The starting design was a 91-residue minibinder that laid its second and third helices against a mostly helical face of its target, a sporulation initiation factor Spo0A C-terminal domain-containing protein from Bacillota. Every structure here, like every gain, loss or lack of effect, was estimated by computation rather than measured.

Target sequence: MNGIVNLNTRVSELLDRMGVPDYTAGYSFLHTAIMSVYEQPDLLGSIIECIYVVVANKHKTTVAHVEEELEHVLLATLLSGDRVMLQKVLHTLHYRQPTLREFIEMSLKYIRSAEQVG

Starting binder sequence: MTAEERREARGHPITREEGEFQLEVLAGLLRVLERTLARGPEASPERIRVQANHLRHALTVVREDLEEVEDPEDLLAEYDRLAARIRRAIA

Predicted starting complex, target first:
Amino acid sequence: MNGIVNLNTRVSELLDRMGVPDYTAGYSFLHTAIMSVYEQPDLLGSIIECIYVVVANKHKTTVAHVEEELEHVLLATLLSGDRVMLQKVLHTLHYRQPTLREFIEMSLKYIRSAEQVG
Amino acid sequence: MTAEERREARGHPITREEGEFQLEVLAGLLRVLERTLARGPEASPERIRVQANHLRHALTVVREDLEEVEDPEDLLAEYDRLAARIRRAIA
């Protein structure tokens, strides 16, 4: 392989497979959060507000709006999402509410595992 | 997705632990709506509508799934209390 992999598209495909509602602002914020952590991994270890600020700046909106939409989209996904895919990505976390940090970390871990196969 | 389709995708009846988790998620969705409503006139009508629609859907899904739990009476009682709060919030 020539090493050209469109991470942007792969994140969208994963979120879609997990059943994340794509008609909410939370979908776009979650997508941006995952991409931002991939680009700057230190964000994952920082306080969660740092992630909210990065997403808010990129979407030209408020931290409060980002936090609210991310909380809502995660809850909606956990209830109405694809259980098989959520179990593959989140493992045992599907029996308790994952934090945003956990959701991002496990999503990237899943994507990285898929990159190393083959 | 119908209750039958969810059951088939899951491959087993809803466990007690899964039912408890669904009630916690339902409560979480209500807290998000309550927070949005507390913003008063600054709250987006579209955001309220989307959140309310997810709650209506979640009410149906959780009620149907809890019927699969063995001896669900205590969980259904908690569901009823939470559903009453939800219906008042989205009325």
């Amino acid at each position: 392989m020539n090493g050209i992999v469109n991470l942007n598209t792969r994140v969208s495909e994963l979120l879609d497979r997990m059943g994340v509602p794509d008609y909410t602002a939370g979908y776009s914020f979650l997508h941006t959060a995952i991409m931002s952590v991939y680009e700057q991994p230190d964000l994952l270890g920082s306080i969660i507000e740092c992630i909210y600020v990065v997403v808010a700046n990129k979407h030209k909106t408020t931290v409060a709006h980002v936090e609210e939409e991310l909380e809502h989209v995660l809850l909606a996904t956990l209830l109405s999402g694809d259980r098989v895919m959520l179990q593959k990505v989140l493992h045992t976390l599907h029996y308790r509410q994952p934090t945003l940090r956990e959701f991002i970390e496990m999503s990237l871990k899943y994507i990285r595992s898929a990159e190393q196969v083959g | 997705m119908t209750a039958e389709e969810r059951r088939e995708a899951r491959g087993h009846p809803i466990t007690r632990e899964e039912g408890e988790f669904q009630l916690e998620v339902l409560a979480g969705l209500l807290r998000v709506l309550e927070r949005t409503l507390a913003r008063g006139p600054e709250a987006s009508p579209e955001r309220i509508r989307v959140q309310a629609n997810h709650l209506r859907h979640a009410l149906t899904v959780v009620r149907e799934d809890l019927e699969e739990v063995e001896d669900p009476e205590d969980l259904l009682a908690e569901y009823d209390r939470l559903a009453a709060r939800i219906r008042r919030a989205i009325a």

Binder helix 2 ran from the target's Tyr95, across its hydrophobic Leu75, Leu78 and Leu79, to its acidic Glu68 and Glu71. Helix 3 lay alongside, meeting the target's His65, Glu68, Glu69, His72, Tyr23 and Leu79. Each step made one substitution in the best binder so far, called the parent sequence, and was judged against it.

The first step, p.Val61Met, changed a helix 3 valine that had no lasting contact with the target. It was computed to be favorable and was carried forward. Met61 rested against target Leu79, suggesting that the longer nonpolar side chain bridged a gap that valine could not.

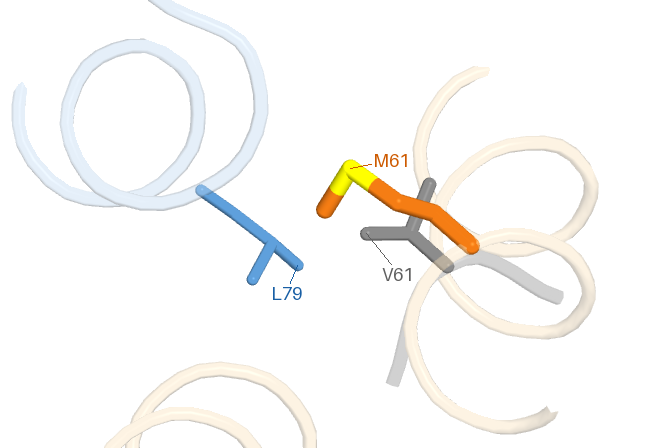
The p.Val61Met site beside target Leu79, with the old side chain in gray, the new one in orange and target residues in blue. Here and below, any dashes link polar atoms that lie close in one sampled model; the text follows the consensus of the predictions, so the two can differ.

Next, p.His54Phe replaced a helix 3 histidine that hydrogen-bonded to target Tyr23 and His72 and also touched target Pro21 and Ala76. The variant ranked far better and became the parent sequence. Phe54 lay against target His72, Ala76, Leu79 and Ser80, and among other shifts, binder Val25 reached target Leu78. Covering this largely nonpolar patch with a hydrophobic ring was probably worth more than the lost hydrogen bonds.

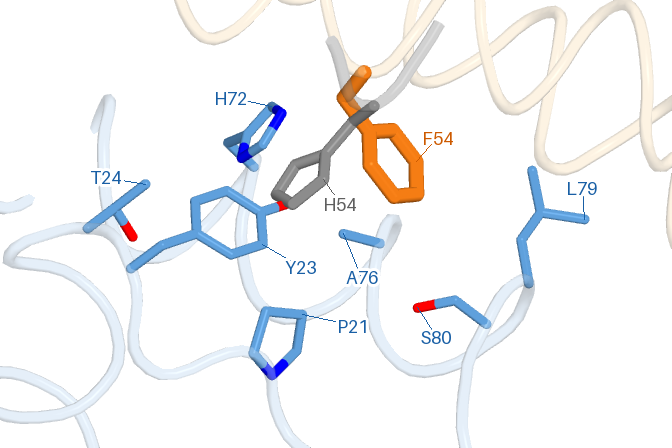
The p.His54Phe site with target Pro21, Tyr23, His72, Ala76, Leu79 and Ser80.

On helix 2, p.Glu18Trp altered a glutamate that by now had no regular target partner. Its computed effect was neutral, and the parent sequence stood. Trp18 contacted target Arg83 and Tyr95, while target Leu79 gained binder Leu26 and lost binder Val62. Extra packing at this edge apparently added little.

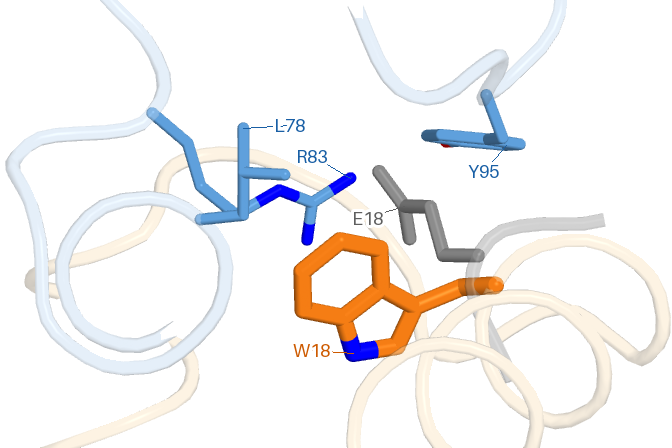
The p.Glu18Trp site with target Leu78, Arg83 and Tyr95.

The substitution p.Arg35Leu removed a helix 2 arginine that formed a salt bridge with target Glu71. It ranked about level with the parent sequence and was not kept. Leu35 only grazed target Glu68, which lost its packing with binder Arg47 and its hydrogen bond with binder Gln51. The salt bridge may have been worth little because water competes well for exposed charges.

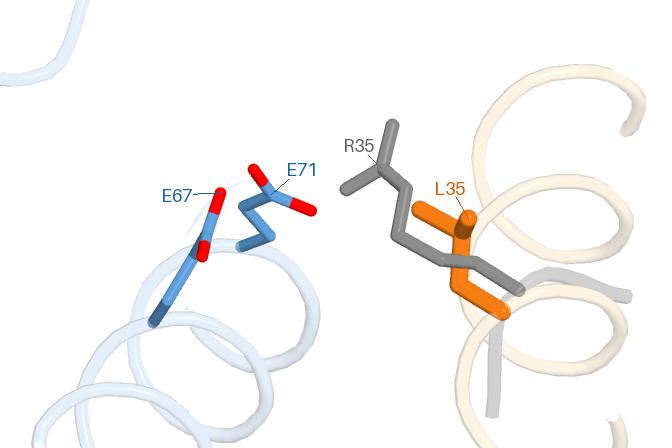
The p.Arg35Leu site with target Glu67 and Glu71.

With p.Phe21Met, the change fell on a helix 2 ring that lay against target Leu78, Arg96 and Gln97. Affinity was expected to stay much the same, and phenylalanine remained. Met21 held only the leucine contact, and binder Glu17 left target Tyr95, which suggested that these contacts with the target's loop contributed little.

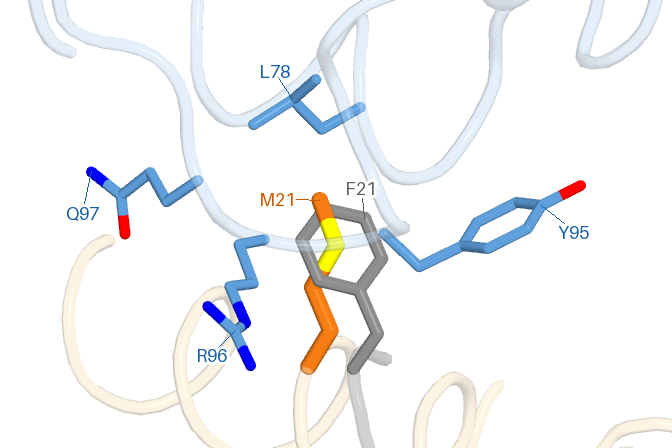
The p.Phe21Met site with target Leu78, Tyr95, Arg96 and Gln97.

In the middle of helix 2, p.Leu29Arg replaced a leucine that sat on target Leu75. The variant ranked far worse and was set aside. It could not be placed reliably on the target, so its contacts were unknown. A likely cause was the cost of stripping water from a charged group to hold it against a hydrophobic surface.

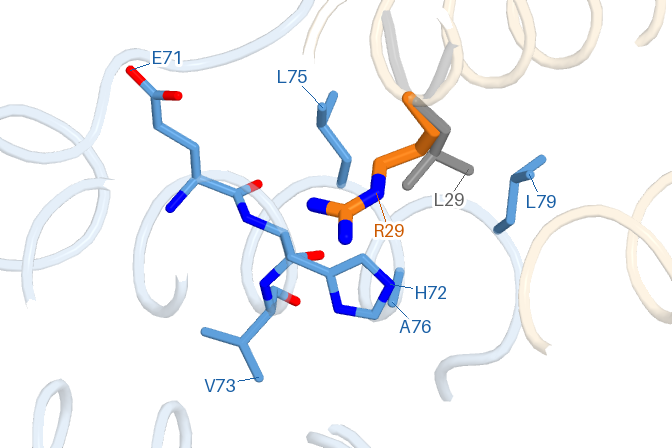
The p.Leu29Arg variant laid onto the parent's pose, with target Glu71, His72, Leu75, Ala76 and Leu79.

One helical turn along, p.Val32Lys changed a valine in contact with target Glu71. This was computed to be strongly unfavorable, and valine stayed. Lys32 lay against target Glu68 and Glu71, but binder Thr36 and Gln51 lost interactions with that Glu68, and binder Glu17 left target Tyr95. Although the charge was complementary, the long side chain may have unsettled its neighbors.

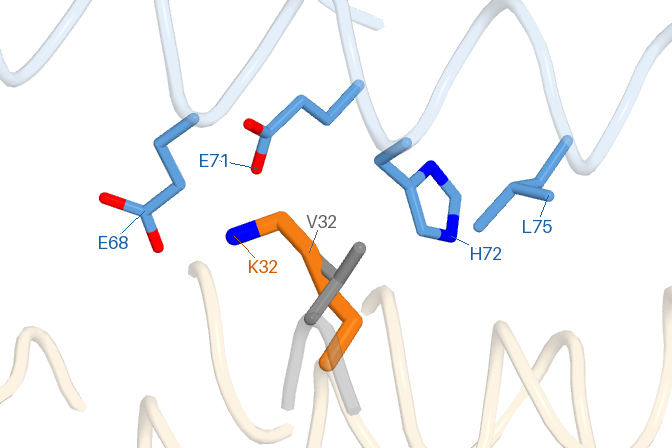
The p.Val32Lys site with target Glu68, Glu71, His72 and Leu75.

The step p.Val25Phe concerned a helix 2 valine nestled among target Leu75, Leu78 and Leu79. It underperformed by a wide margin in silico and was dropped. No dependable arrangement of the complex emerged. Phenylalanine preserved the hydrophobic character, so the likelier trouble was a ring too large for the space between the leucines.

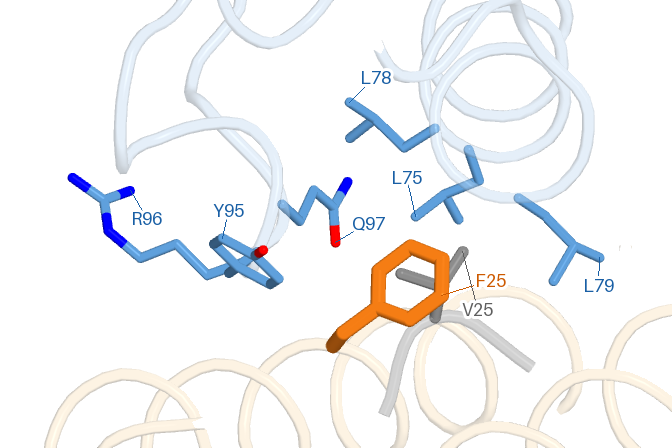
The p.Val25Phe site with target Leu75, Leu78, Leu79, Tyr95, Arg96 and Gln97.

Farther along helix 2, p.Thr36Leu replaced a threonine resting on target Glu68. It was expected to reduce affinity sharply and was not retained. Leu36 hardly reached that glutamate, and the target's Tyr95, Leu78 and His65 lost contacts with binder Glu17, Val25 and Arg47, respectively. New polar contacts from binder Arg47 and Gln51 did not compensate. A small polar residue probably suited this acidic spot better.

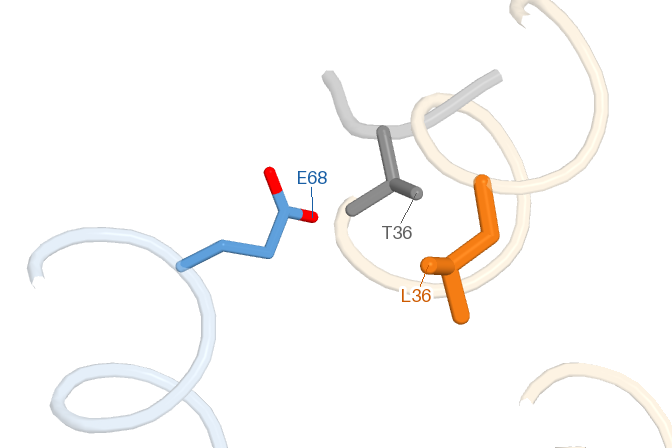
The p.Thr36Leu site with target Glu68.

The substitution p.Leu29Phe returned to the helix 2 leucine on target Leu75. It ranked far worse, leaving the parent sequence in place. Phe29 touched target His72, Leu75 and Ala76, but binder Val25, Arg47 and Val62 lost packing against target Leu78, Glu68 and Leu79, respectively. The rigid ring seemed to gain its own contacts at the expense of the surrounding fit.

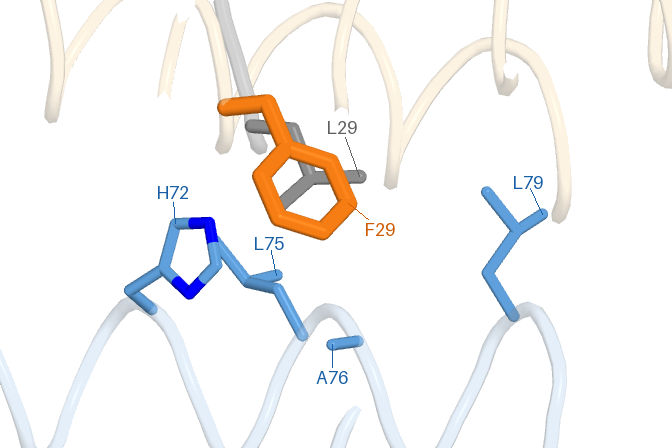
The p.Leu29Phe site with target His72, Leu75, Ala76 and Leu79.

On helix 3, p.Ala58Leu enlarged an alanine that just brushed target Leu79. The change was computed to be highly unfavorable and was discarded. The modelling gave no trustworthy placement for this binder. Alanine may have been valuable for its smallness, since a lightly contacting residue can sit where helices approach too closely for anything bigger.

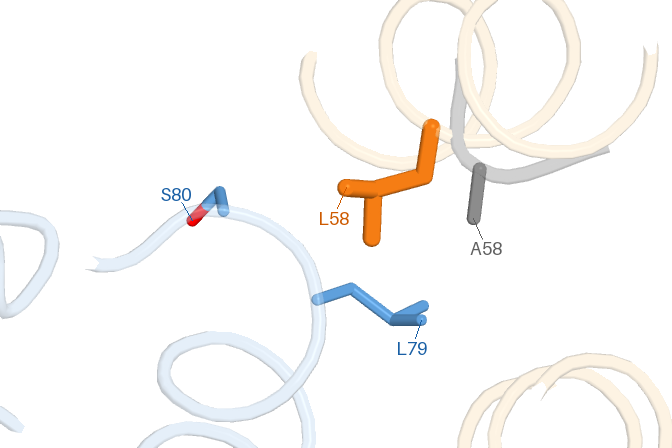
The p.Ala58Leu site with target Leu79 and Ser80.

Then p.Val32Arg revisited the helix 2 valine beside target Glu71. It greatly underperformed in silico and was not adopted. Arg32 formed a salt bridge with target Glu68 and touched target Glu71 and Leu75. However, binder Arg35 lost its own salt bridge, and binder Thr36 and Val25 came away from target Glu68 and Leu78. As with lysine, a long cation appeared to disrupt a site that fitted compact valine.

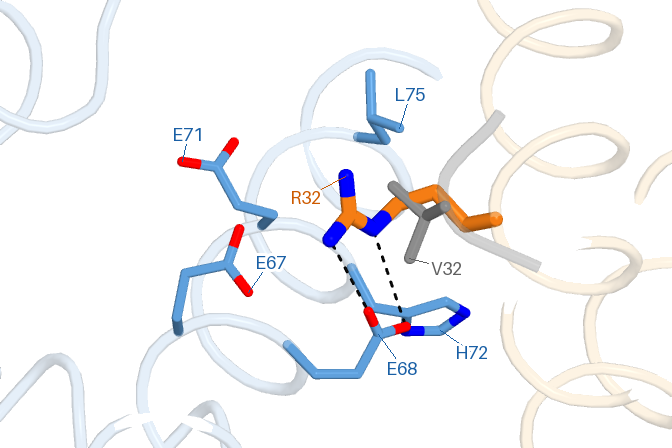
The p.Val32Arg site with target Glu67, Glu68, Glu71, His72 and Leu75.

The step p.Val50Met lengthened a helix 3 residue that leaned on target Tyr23. The ranking was essentially unchanged, so valine was kept. Met50 preserved that contact and extended to target Thr24, but perhaps buried too little additional surface on this loop to matter.

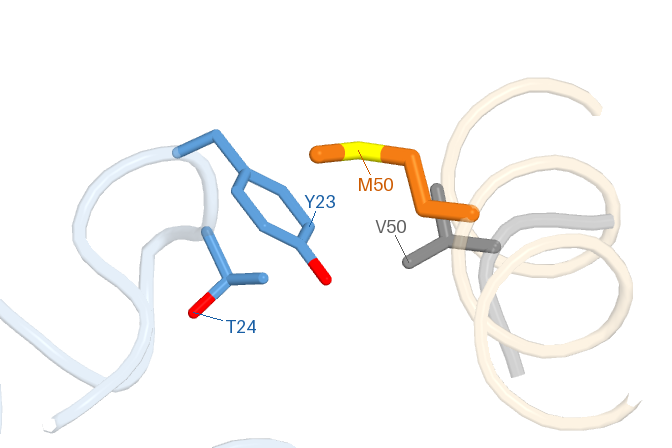
The p.Val50Met site with target Tyr23 and Thr24.

Near the end of helix 2, p.Arg39Met replaced an arginine that touched target Ala64, hydrogen-bonded to its backbone and formed a salt bridge with target Glu68. It was computed to be neutral and was not carried forward. Met39 merely skimmed that glutamate, and binder Phe54 lost contact with target His72. These peripheral polar bonds, like that of binder Arg35, seemed to offer little net benefit.

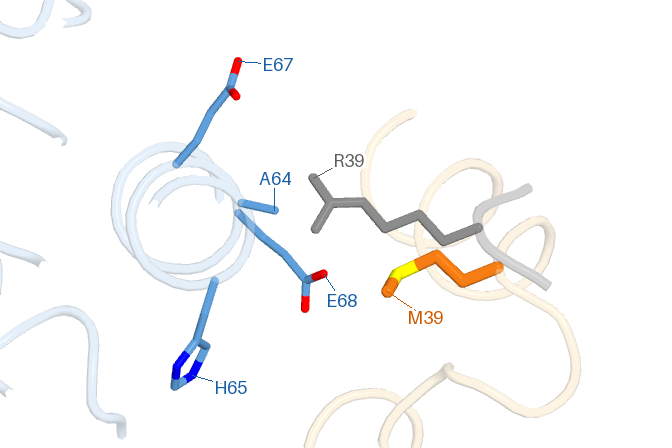
The p.Arg39Met site with target Ala64, His65, Glu67 and Glu68.

With p.Leu29Met, the helix 2 leucine on target Leu75 gave way to an unbranched residue of similar size. This was expected to reduce affinity, though less severely than arginine or phenylalanine, and leucine stayed. Met29 touched target Leu75 and Ala76, so the contacts alone did not explain the decline. Together, the variants here suggested that leucine's shape mattered as well as its hydrophobicity.

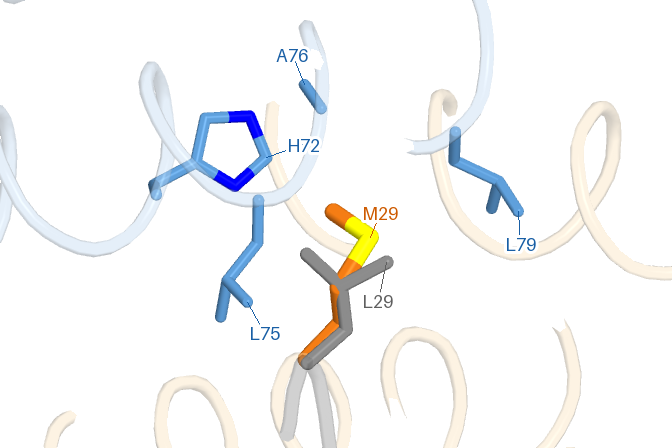
The p.Leu29Met site with target His72, Leu75, Ala76 and Leu79.

Early in helix 2, p.Glu17Lys reversed the charge of a residue lying against target Tyr95. It performed on a par with the parent sequence in silico and was left aside. Lys17 made the same contact, although binder Phe54 slipped off target His72. Either residue could presumably offer the tyrosine its methylene groups, whatever the charge at the tip.

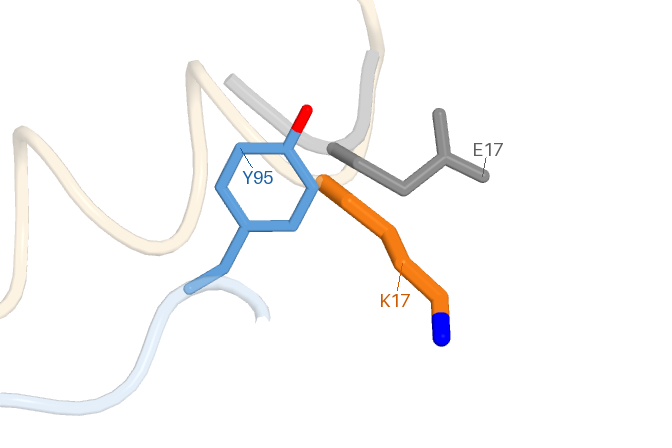
The p.Glu17Lys site with target Tyr95.

The substitution p.Phe54Gly removed the helix 3 ring that covered target His72, Ala76, Leu79 and Ser80. It ranked far worse, and phenylalanine was retained. Gly54 made no persistent contact, and binder Thr36 and Arg47 lost packing against target Glu68. The patch was probably left uncovered, and glycine's flexibility may also have destabilized the helix.

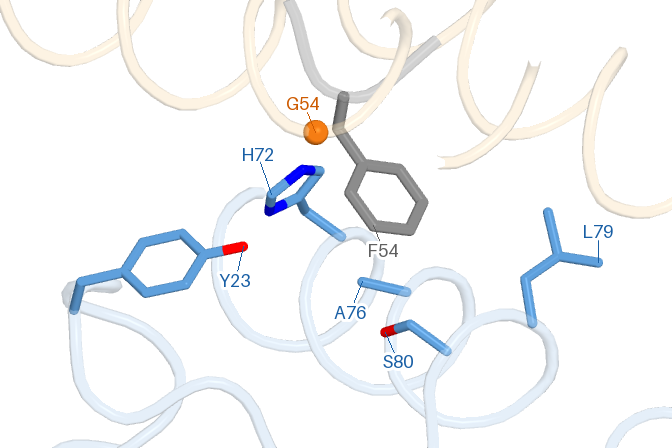
The p.Phe54Gly site with target Tyr23, His72, Ala76, Leu79 and Ser80.

Back on helix 2, p.Glu18Leu again changed the glutamate that lacked a stable target contact. Predicted affinity was about the same, and the parent sequence stood. Leu18 reached target Tyr95, as tryptophan had, supporting the inference that hydrophobic contact from this position earned little.

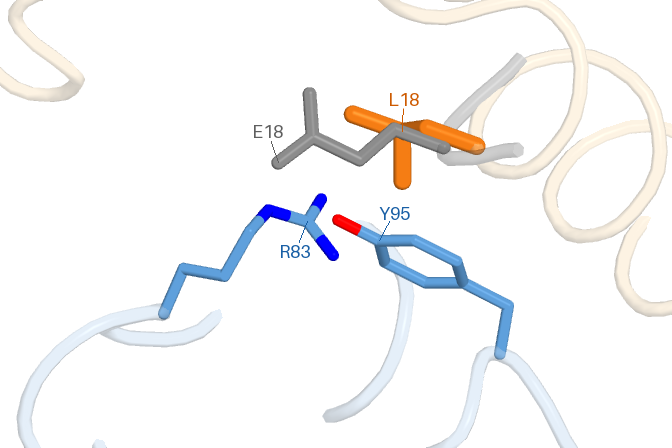
The p.Glu18Leu site with target Arg83 and Tyr95.

Near the beginning of helix 3, p.Arg47Ser shortened an arginine that lay across target His65, Glu68 and Glu69 and formed a salt bridge with that Glu68. It was expected to enhance affinity and entered the parent sequence. Ser47 hydrogen-bonded to target Glu69, while binder Gln51 lost its hydrogen bond to target Glu68. The contacts did not readily explain the gain, although serine may have eased crowding or avoided the cost of immobilizing a long side chain.

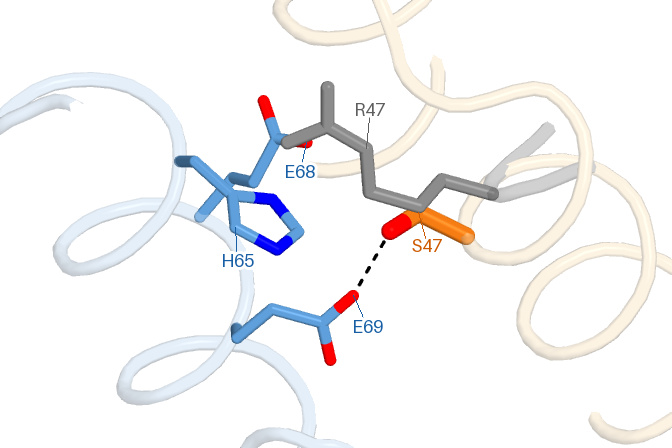
The p.Arg47Ser site with target His65, Glu68 and Glu69.

The best design overall combined p.Val61Met, p.His54Phe and p.Arg47Ser. It ranked far better than the starting design, and its interface was predicted with confidence.

Final binder sequence: MTAEERREARGHPITREEGEFQLEVLAGLLRVLERTLARGPEASPESIRVQANFLRHALTMVREDLEEVEDPEDLLAEYDRLAARIRRAIA

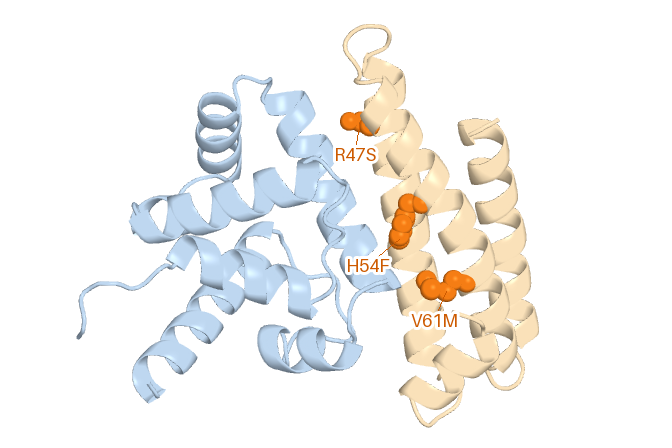
The whole final complex, with the target in pale blue, the binder in pale orange and side chains that differ from the start as orange spheres.

The predictions favored a binder that closely fitted the target's nonpolar patch of Leu75, Ala76, Leu78 and Leu79. On the binder, that meant a hydrophobic ring at position 54, which gave the largest gain, and a long nonpolar side chain at 61, together with compact Val25, Leu29 and small Ala58. Toward the target's acidic Glu68, Glu69 and Glu71, they favored short, uncharged binder residues: valine at 32, threonine at 36 and serine at 47. Binder positions 17, 18, 21, 35, 39 and 50 tolerated the individual substitutions tried without benefiting from them.

The predictions argued against added bulk at binder positions 25 and 58, a charged, aromatic or more flexible residue at 29, long cations at 32, leucine at 36 and glycine at 54. Across this surface, they rewarded side chains of suitable size and shape more consistently than extra contacts or complementary charges.